Biochemist: What is the target, and where does the binder sit on it?

Structural biologist: It is a PaaI family thioesterase from Acidocella sp. The site is an exposed β-strand edge, together with the helices and loops beside it. Every structure and outcome we discuss is a computed prediction, judged at the interface, and none is a measurement.

Biochemist: The target sequence is: MNEADFAALRGAILALPYVRMLGFDITREDGDLRGQLPFAERLIGNPLVPALHGGVVAALLHFTAAAQVMREARMARLPRVFTCTIEYLASPDLRDSYASASIVTRTRRFANVRVSAWQPHSGKTIAAATMQFLTGQMD

The starting design, an 83-residue minibinder, is: MKFELRFRTKELELVIRVRGKGEAAFELVKKQLNKKMKEKNVSKEEYFDFMISALAILYMLFEDDEDDDDEVEVEVELERLDD

Co-folded model of the target and the binder:
């Protein structure tokens, strides 16, 4: 993926106000895409439990997976998700989080993606998901 | 549009299936989820906000249908995994 194509992909994702409010970003690491979610206080879920909101962990997974589909299928817009299974594996600490995704299967019409999120400070994998995206027109 | 969202923790599995979209679908998901969480005595603050936030994110990101006044159907299944 060349620099212009990456910039366009990143720009499409960051155009979403919610993405900017989260502080989510996408970077290239070793020729692959990586989602970033820097910690911020607004990301705390239950104030009685020092953990990130589960919804922002889901967003990290979703946008990272969507970005990988956009790259692999050469899409200019974020693809629609129609199936999403998320497993919450460990409590997400109040730290930076990252995610990476891989395409399991792709057809003209959809892509099946595996994505996981982790926090480097503890080495924890906090969540993993399988998602199916539309990459073409439905019937 | 059909949509299936499945969340799994060590203690719970939550499945939300939606046909339709928009505010009506979101409000019906909230209503059905509240009902199921009361039935299963699940903490509202940890799982309800979590699930509703995730669903709202997904719908907001992929809402581009021009005609969305079709019927709305929602199914919510909630199961404790260590019973």
């Amino acid at each position: 993926m060349n620099e212009a194509d990456f910039a366009a992909l990143r720009g499409a994702i960051l155009a979403l106000p919610y993405v900017r409010m989260l502080g989510f970003d996408i970077t290239r690491e070793d020729g692959d895409l990586r989602g970033q979610l820097p910690f911020a206080e607004r990301l705390i879920g239950n104030p009685l439990v020092p953990a990130l909101h589960g919804g922002v962990v889901a967003a990290l997974l979703h946008f990272t997976a969507a970005a990988q589909v956009m790259r692999e299928a050469r899409m200019a817009r974020l693809p629609r998700v129609f199936t999403c299974t998320i497993e919450y594996l460990a409590s997400p600490d109040l730290r930076d989080s990252y995610a990476s995704a891989s395409i399991v299967t792709r057809t003209r019409r959809f892509a099946n993606v595996r994505v996981s999120a982790w926090q480097p400070h503890s080495g924890k994998t906090i969540a993993a998901a399988t998602m199916q995206f539309l990459t073409g027109q439905m019937d | 549009m059909k949509f299936e969202l499945r969340f799994r923790t060590k203690e719970l599995e939550l499945v939300i299936r939606v046909r339709g979209k928009g505010e009506a679908a979101f409000e019906l998901v909230k209503k059905q989820l509240n009902k199921k969480m009361k039935e299963k005595n699940v903490s509202k603050e940890e799982y309800f906000d979590f699930m509703i936030s995730a669903l709202a994110i997904l719908y907001m990101l992929f809402e581009d249908d021009e005609d969305d006044d079709d019927e709305v159907e929602v199914e919510v299944e909630l199961e404790r995994l260590d019973d």

How do they meet?

Structural biologist: The binder's first strand extends the target's sheet, with E4, R6 and R8 making backbone hydrogen bonds to target F82, C84, I86 and Y88. Binder F3, L5 and F7 lie against that edge, and R8 forms a salt bridge with target E87. F50, on the binder's second helix, rests against target Y88.

Biochemist: With that as the baseline, what does N41G do?

Structural biologist: The modelled interaction is essentially unchanged. Neither asparagine nor glycine makes a lasting contact with the target from this binder loop, and the baseline stays.

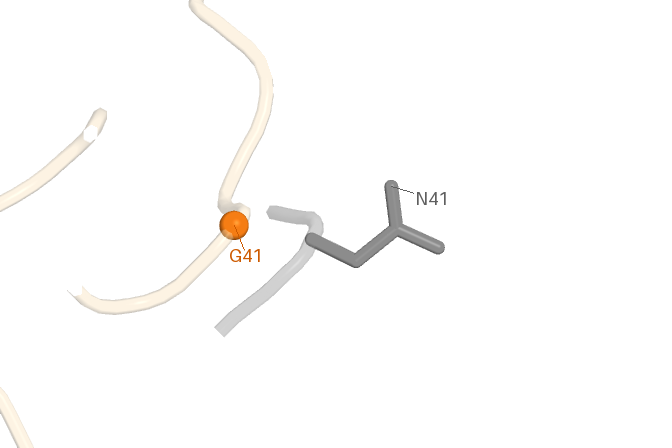
The N41G site, with no target residue near enough to draw; in close-ups the old side chain is gray, the new one orange and target residues blue. Dashes in these pictures mark polar contacts in a single prediction; the description keeps to bonds found in a majority of the models.

Biochemist: And A54H, in the second helix?

Structural biologist: It is predicted to be harmless, with no gain, so it is not kept. Alanine has no steady partner, whereas histidine reaches target A59 and H62. The binder also shifts, bringing its F50 against target H53. Added contact alone evidently need not improve a design.

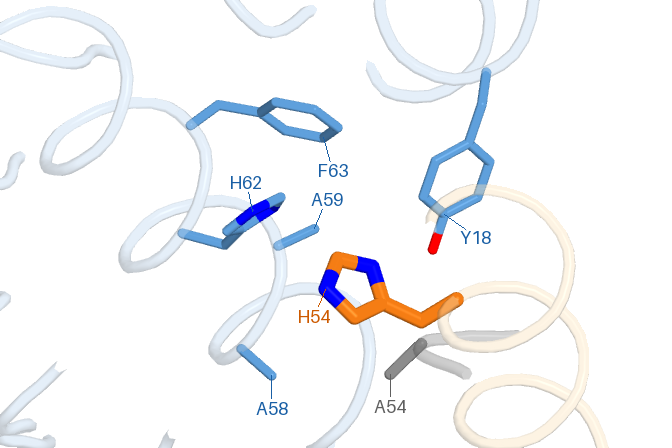
A54H, with the old binder laid onto the new pose, beside target Y18, A58, A59, H62 and F63.

Biochemist: What about E4D, in the first strand?

Structural biologist: It ties with the baseline in silico and is set aside. The pose shifts and binder F50 again meets target H53, but the hydrogen bonds to target F82 and C84 persist. They come from the backbone, which a shorter side chain leaves intact.

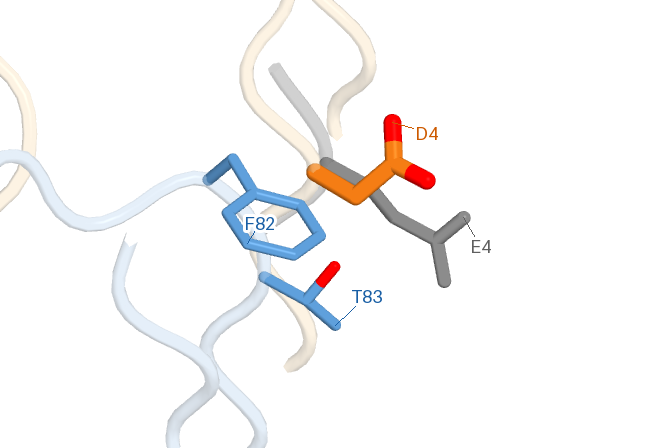
E4D beside target F82 and T83.

Biochemist: And next door, L5E?

Structural biologist: The modelled interaction gets weaker, so leucine stays. L5 lies against target C84, while the glutamate variant cannot be placed reliably on the target. A charge may be poorly tolerated on this nonpolar face of the strand, though there are no dependable new contacts to confirm that.

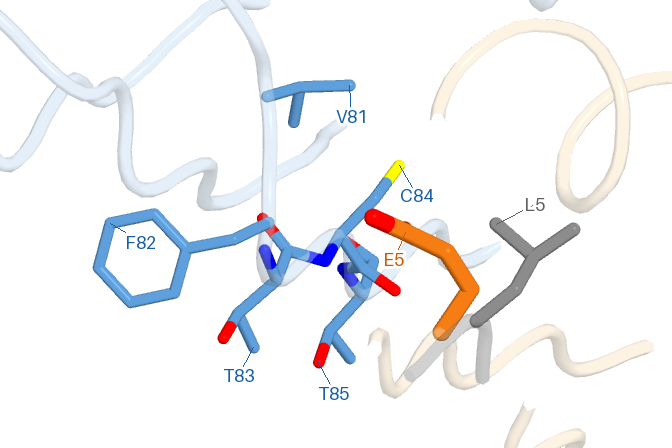
L5E, laid onto the earlier design's pose, with target V81, F82, T83, C84 and T85.

Biochemist: How does D49L+I57M fare, in the second helix?

Structural biologist: It outperforms the baseline by a wide margin in silico and replaces it. D49 only grazes target H53, whereas leucine settles against target Y88. I57 has no steady partner, whereas methionine reaches target A58, H62 and C84. The pose shifts too, bringing binder A56 onto target G55 and binder M60 onto target A59. Removing a charge and adding a long, flexible nonpolar side chain probably helps seat the helix, but neither substitution can be credited alone.

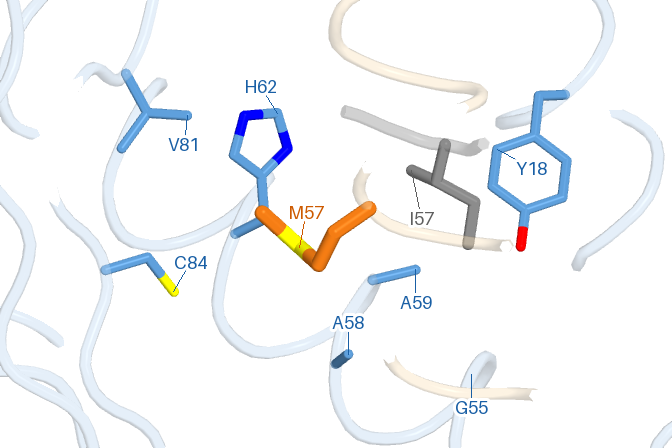
I57M among target Y18, G55, A58, A59, H62, V81 and C84.

Biochemist: From there, what does E45D do?

Structural biologist: It makes no appreciable difference to the prediction and is dropped. At this early position in the second helix, neither acid holds a contact with the target.

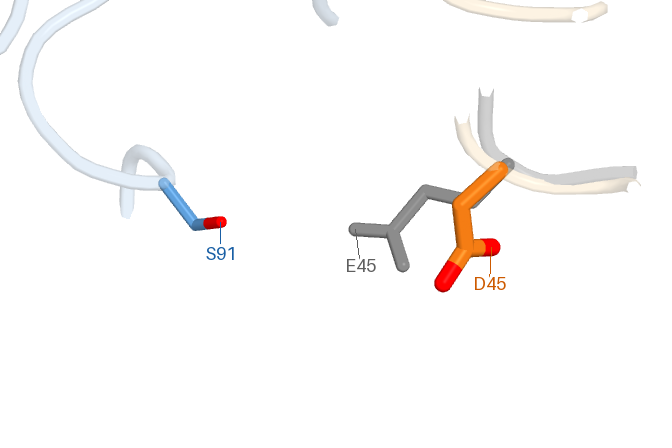
E45D near target S91.

Biochemist: And M60I, further along that helix?

Structural biologist: It is predicted to boost binding and joins the baseline. Both side chains sit among target Y18, A59, H62 and F63, and binder M57 actually loses its contact with target C84. The partners alone therefore don't explain the gain. The more compact, less flexible isoleucine may fit this largely aromatic pocket better.

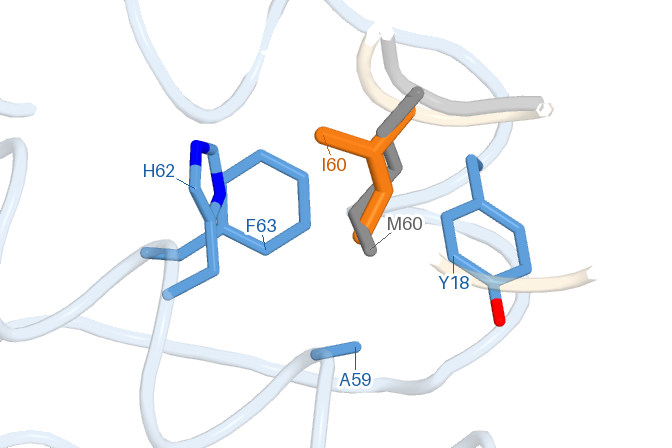
M60I with target Y18, A59, H62 and F63.

Biochemist: What happens with I52S, in the same helix?

Structural biologist: The modelled interaction gets stronger, and serine is carried forward. Isoleucine leans on target H53. Serine keeps that contact and adds hydrogen bonds to the backbone of target G54 and G55. Glycines leave their backbone accessible, so a small hydroxyl plausibly suits this spot better than a bulky hydrocarbon.

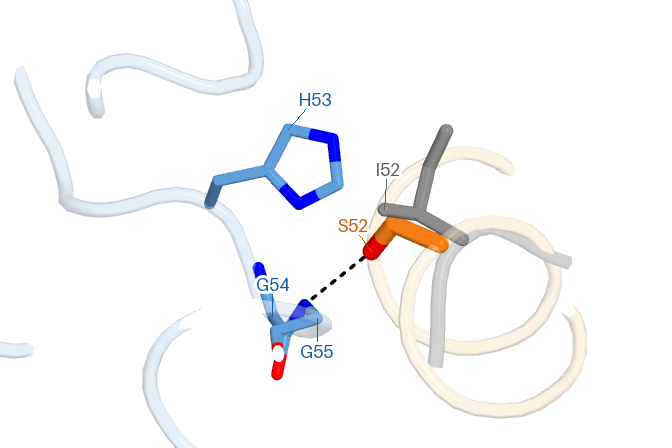
I52S beside target H53, G54 and G55.

Biochemist: How about S53T+L61Y, also in that helix?

Structural biologist: The variant underperforms badly in silico and is discarded. Threonine retains serine's hydrogen bond to target Y88 and also presses against that residue. L61 touches target V81 and hydrogen-bonds through its backbone to target R80; tyrosine loses both interactions and simply lies against R80. New contacts from binder M1 to target F82 and L134, and from binder L5 to target C84, don't compensate. Extra bulk at either position could disturb the helix's seating, but the two effects can't be separated.

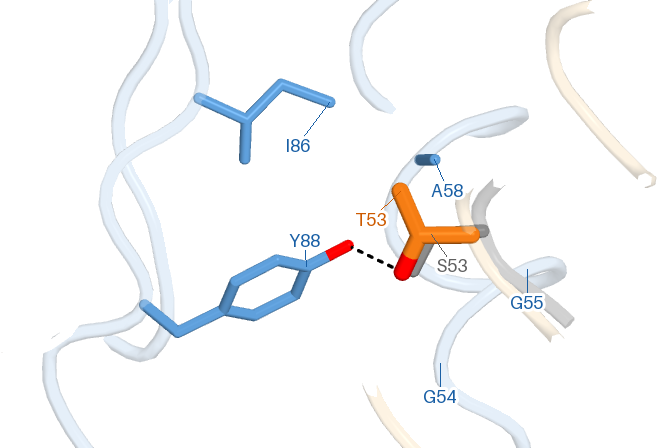
S53T with target G54, G55, A58, I86 and Y88.

Biochemist: Back on the first strand, what about E4K?

Structural biologist: Reversing the charge is predicted to be harmless, though it earns no place in the baseline. The backbone bonds to target F82 and C84 remain. Together with E4D, this suggests that strand pairing matters more here than the side chain.

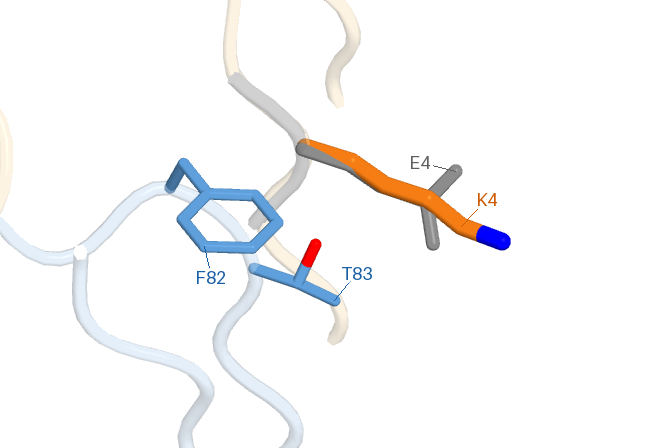
E4K beside target F82 and T83.

Biochemist: And L49R+A56L, in the second helix?

Structural biologist: That pair is predicted to diminish binding and is not kept. Position 49 still meets target Y88, position 56 still meets target G55, and binder E63 gains a contact with target Y18. Since the partners persist, the cause is uncertain. Arginine may suit the aromatic surface less well than leucine does, or the larger residue at 56 may crowd the glycine.

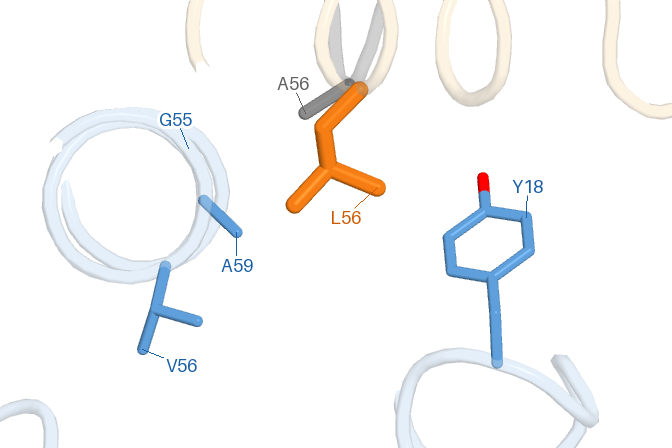
A56L with target Y18, G55, V56 and A59.

Biochemist: What does E63I do, near that helix's end?

Structural biologist: The modelled interaction holds level, so glutamate stays. Isoleucine turns a glancing touch on target L16 into a fuller nonpolar contact, but this peripheral patch seems to offer little.

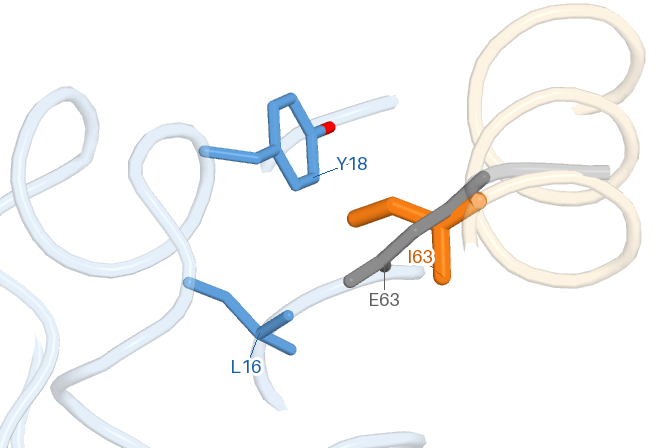
E63I near target L16 and Y18.

Biochemist: How does F3N+F7L do, on the first strand?

Structural biologist: It is predicted to be harmful, and both phenylalanines stay. F3 rests on target F82, while asparagine only brushes V81 and F82. Leucine keeps F7's partners, target I86 and Y88, with a smaller side chain. Elsewhere, binder M1 trades target R80 for F82, binder L5 meets target C84, and binder S53 hydrogen-bonds to the backbone of target G54. The cost could come from polarity at position 3, the missing ring at position 7, or both.

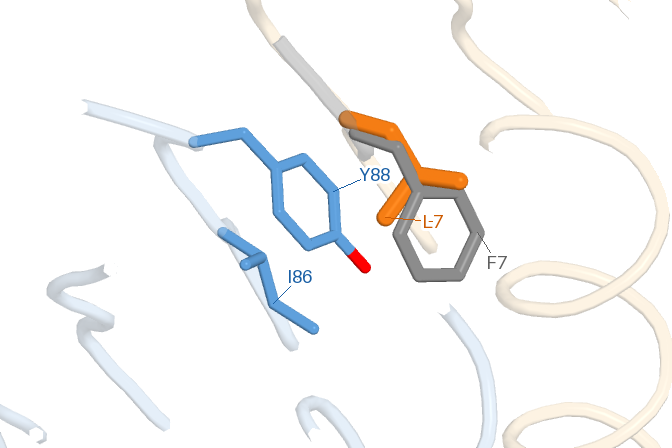
F7L beside target I86 and Y88.

Biochemist: And Y59N, in the second helix?

Structural biologist: It performs about as well as the baseline in silico and is not adopted. Tyrosine lies against target Y18, which asparagine scarcely reaches, so that aromatic contact appears dispensable.

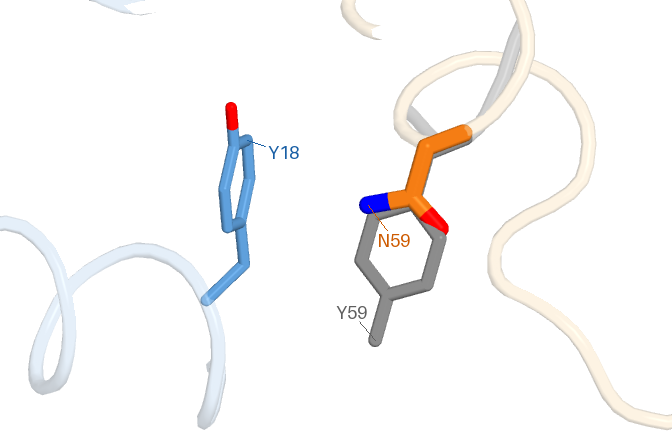
Y59N beside target Y18.

Biochemist: What about K44E, early in that helix?

Structural biologist: Predicted binding hardly moves, and lysine stays. It skims target N46 and L48, while glutamate skims only N46. Such marginal contact probably explains why either charge is tolerated.

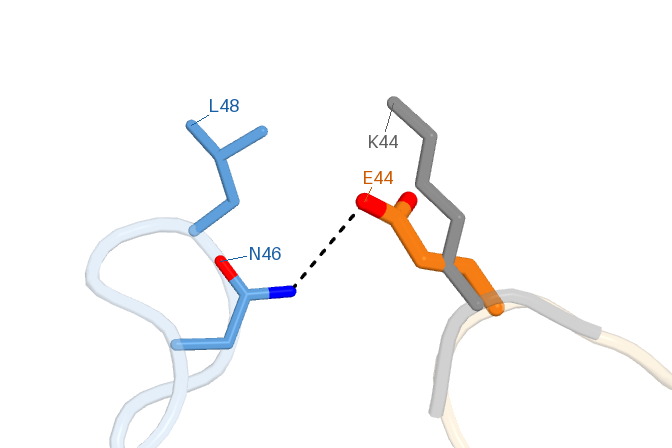
K44E near target N46 and L48.

Biochemist: And K2L, in the first strand?

Structural biologist: This substitution is neutral in the model and is left out. Either side chain makes only faint contact with target F82, so the added hydrophobicity apparently finds little to cover.

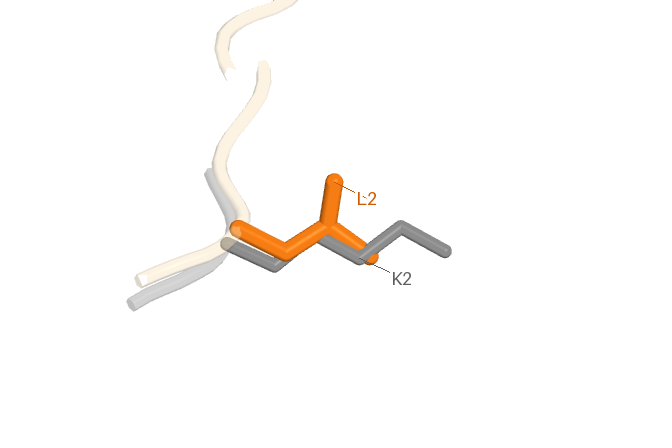
The K2L site, with no target residue close enough to be drawn.

Biochemist: What does E45R do?

Structural biologist: The modelled interaction is about as strong as before, and the baseline stands. A slight touch on target V49 gives way to one on target S91. As with E45D, this helix position seems to contribute little.

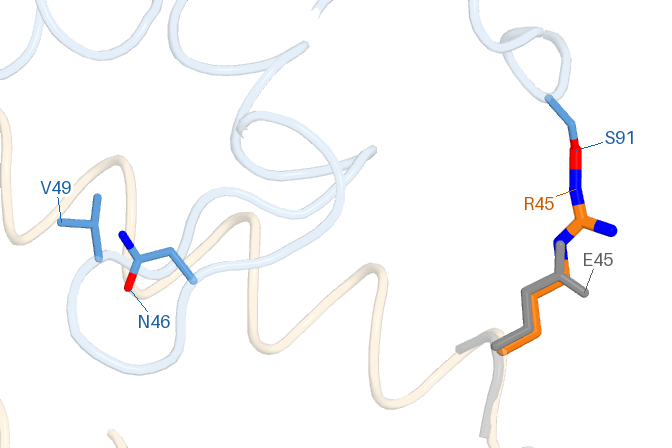
E45R near target N46, V49 and S91.

Biochemist: And F3A, on the first strand?

Structural biologist: It is predicted to be harmless, without being helpful, so it is not retained. Alanine still contacts target F82, and the ring at position 3 seems unnecessary. That points to F7L or asparagine's polarity in the earlier pair, without deciding between them.

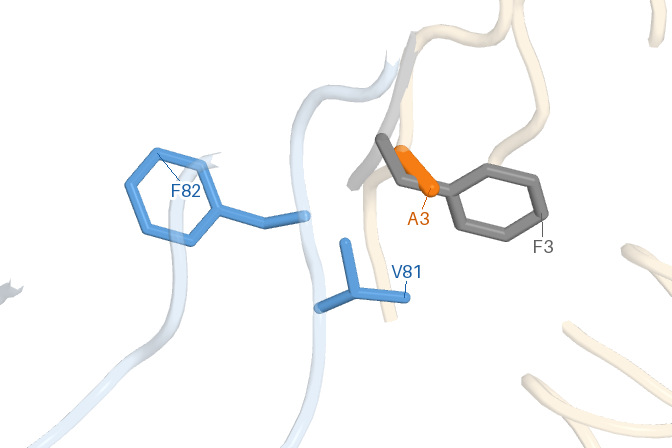
F3A beside target V81 and F82.

Biochemist: Which design comes out best overall?

Structural biologist: The one carrying D49L+I52S+I57M+M60I. It far outperforms the starting design in silico, and its interface is predicted with confidence. Its sequence is: MKFELRFRTKELELVIRVRGKGEAAFELVKKQLNKKMKEKNVSKEEYFLFMSSALAMLYILFEDDEDDDDEVEVEVELERLDD

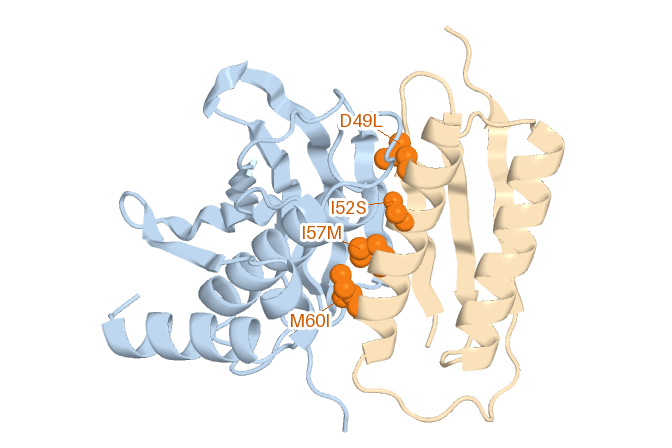
The whole final complex, with the target pale blue, the binder pale orange and the side chains that differ from the start as orange spheres.

Biochemist: So what does this target want from a binder?

Structural biologist: The predictions favor a paired strand with a closely seated helix beside it. Binder positions 4, 6 and 8 supply backbone hydrogen bonds along target F82 to Y88. Binder F7 covers target I86 and Y88, and binder R8 pairs with target E87, although neither side chain is tested alone.

On the helix, they favor nonpolar residues at 49 and 57, with leucine against target Y88 and methionine against target A58 and H62, supported as a pair. Isoleucine is preferred to methionine at 60, in the pocket formed by target Y18, A59, H62 and F63. Between these, the favored design has small residues: S52 bonds to the backbone of target G54 and G55, S53 bonds to target Y88, and A56 sits on target G55.

The predictions argue against glutamate at binder position 5, and against the combinations F3N+F7L, L49R+A56L and especially S53T+L61Y. The likely lesson is to keep charge off the nonpolar contacts and avoid extra bulk where the helix lies close. Binder positions 2, 41, 44, 45, 54, 59 and 63 tolerate the substitutions tried, as does the side chain at 4, and position 3 accepts alanine. The predicted gains come from matching shape and polarity along the helix face that meets the target.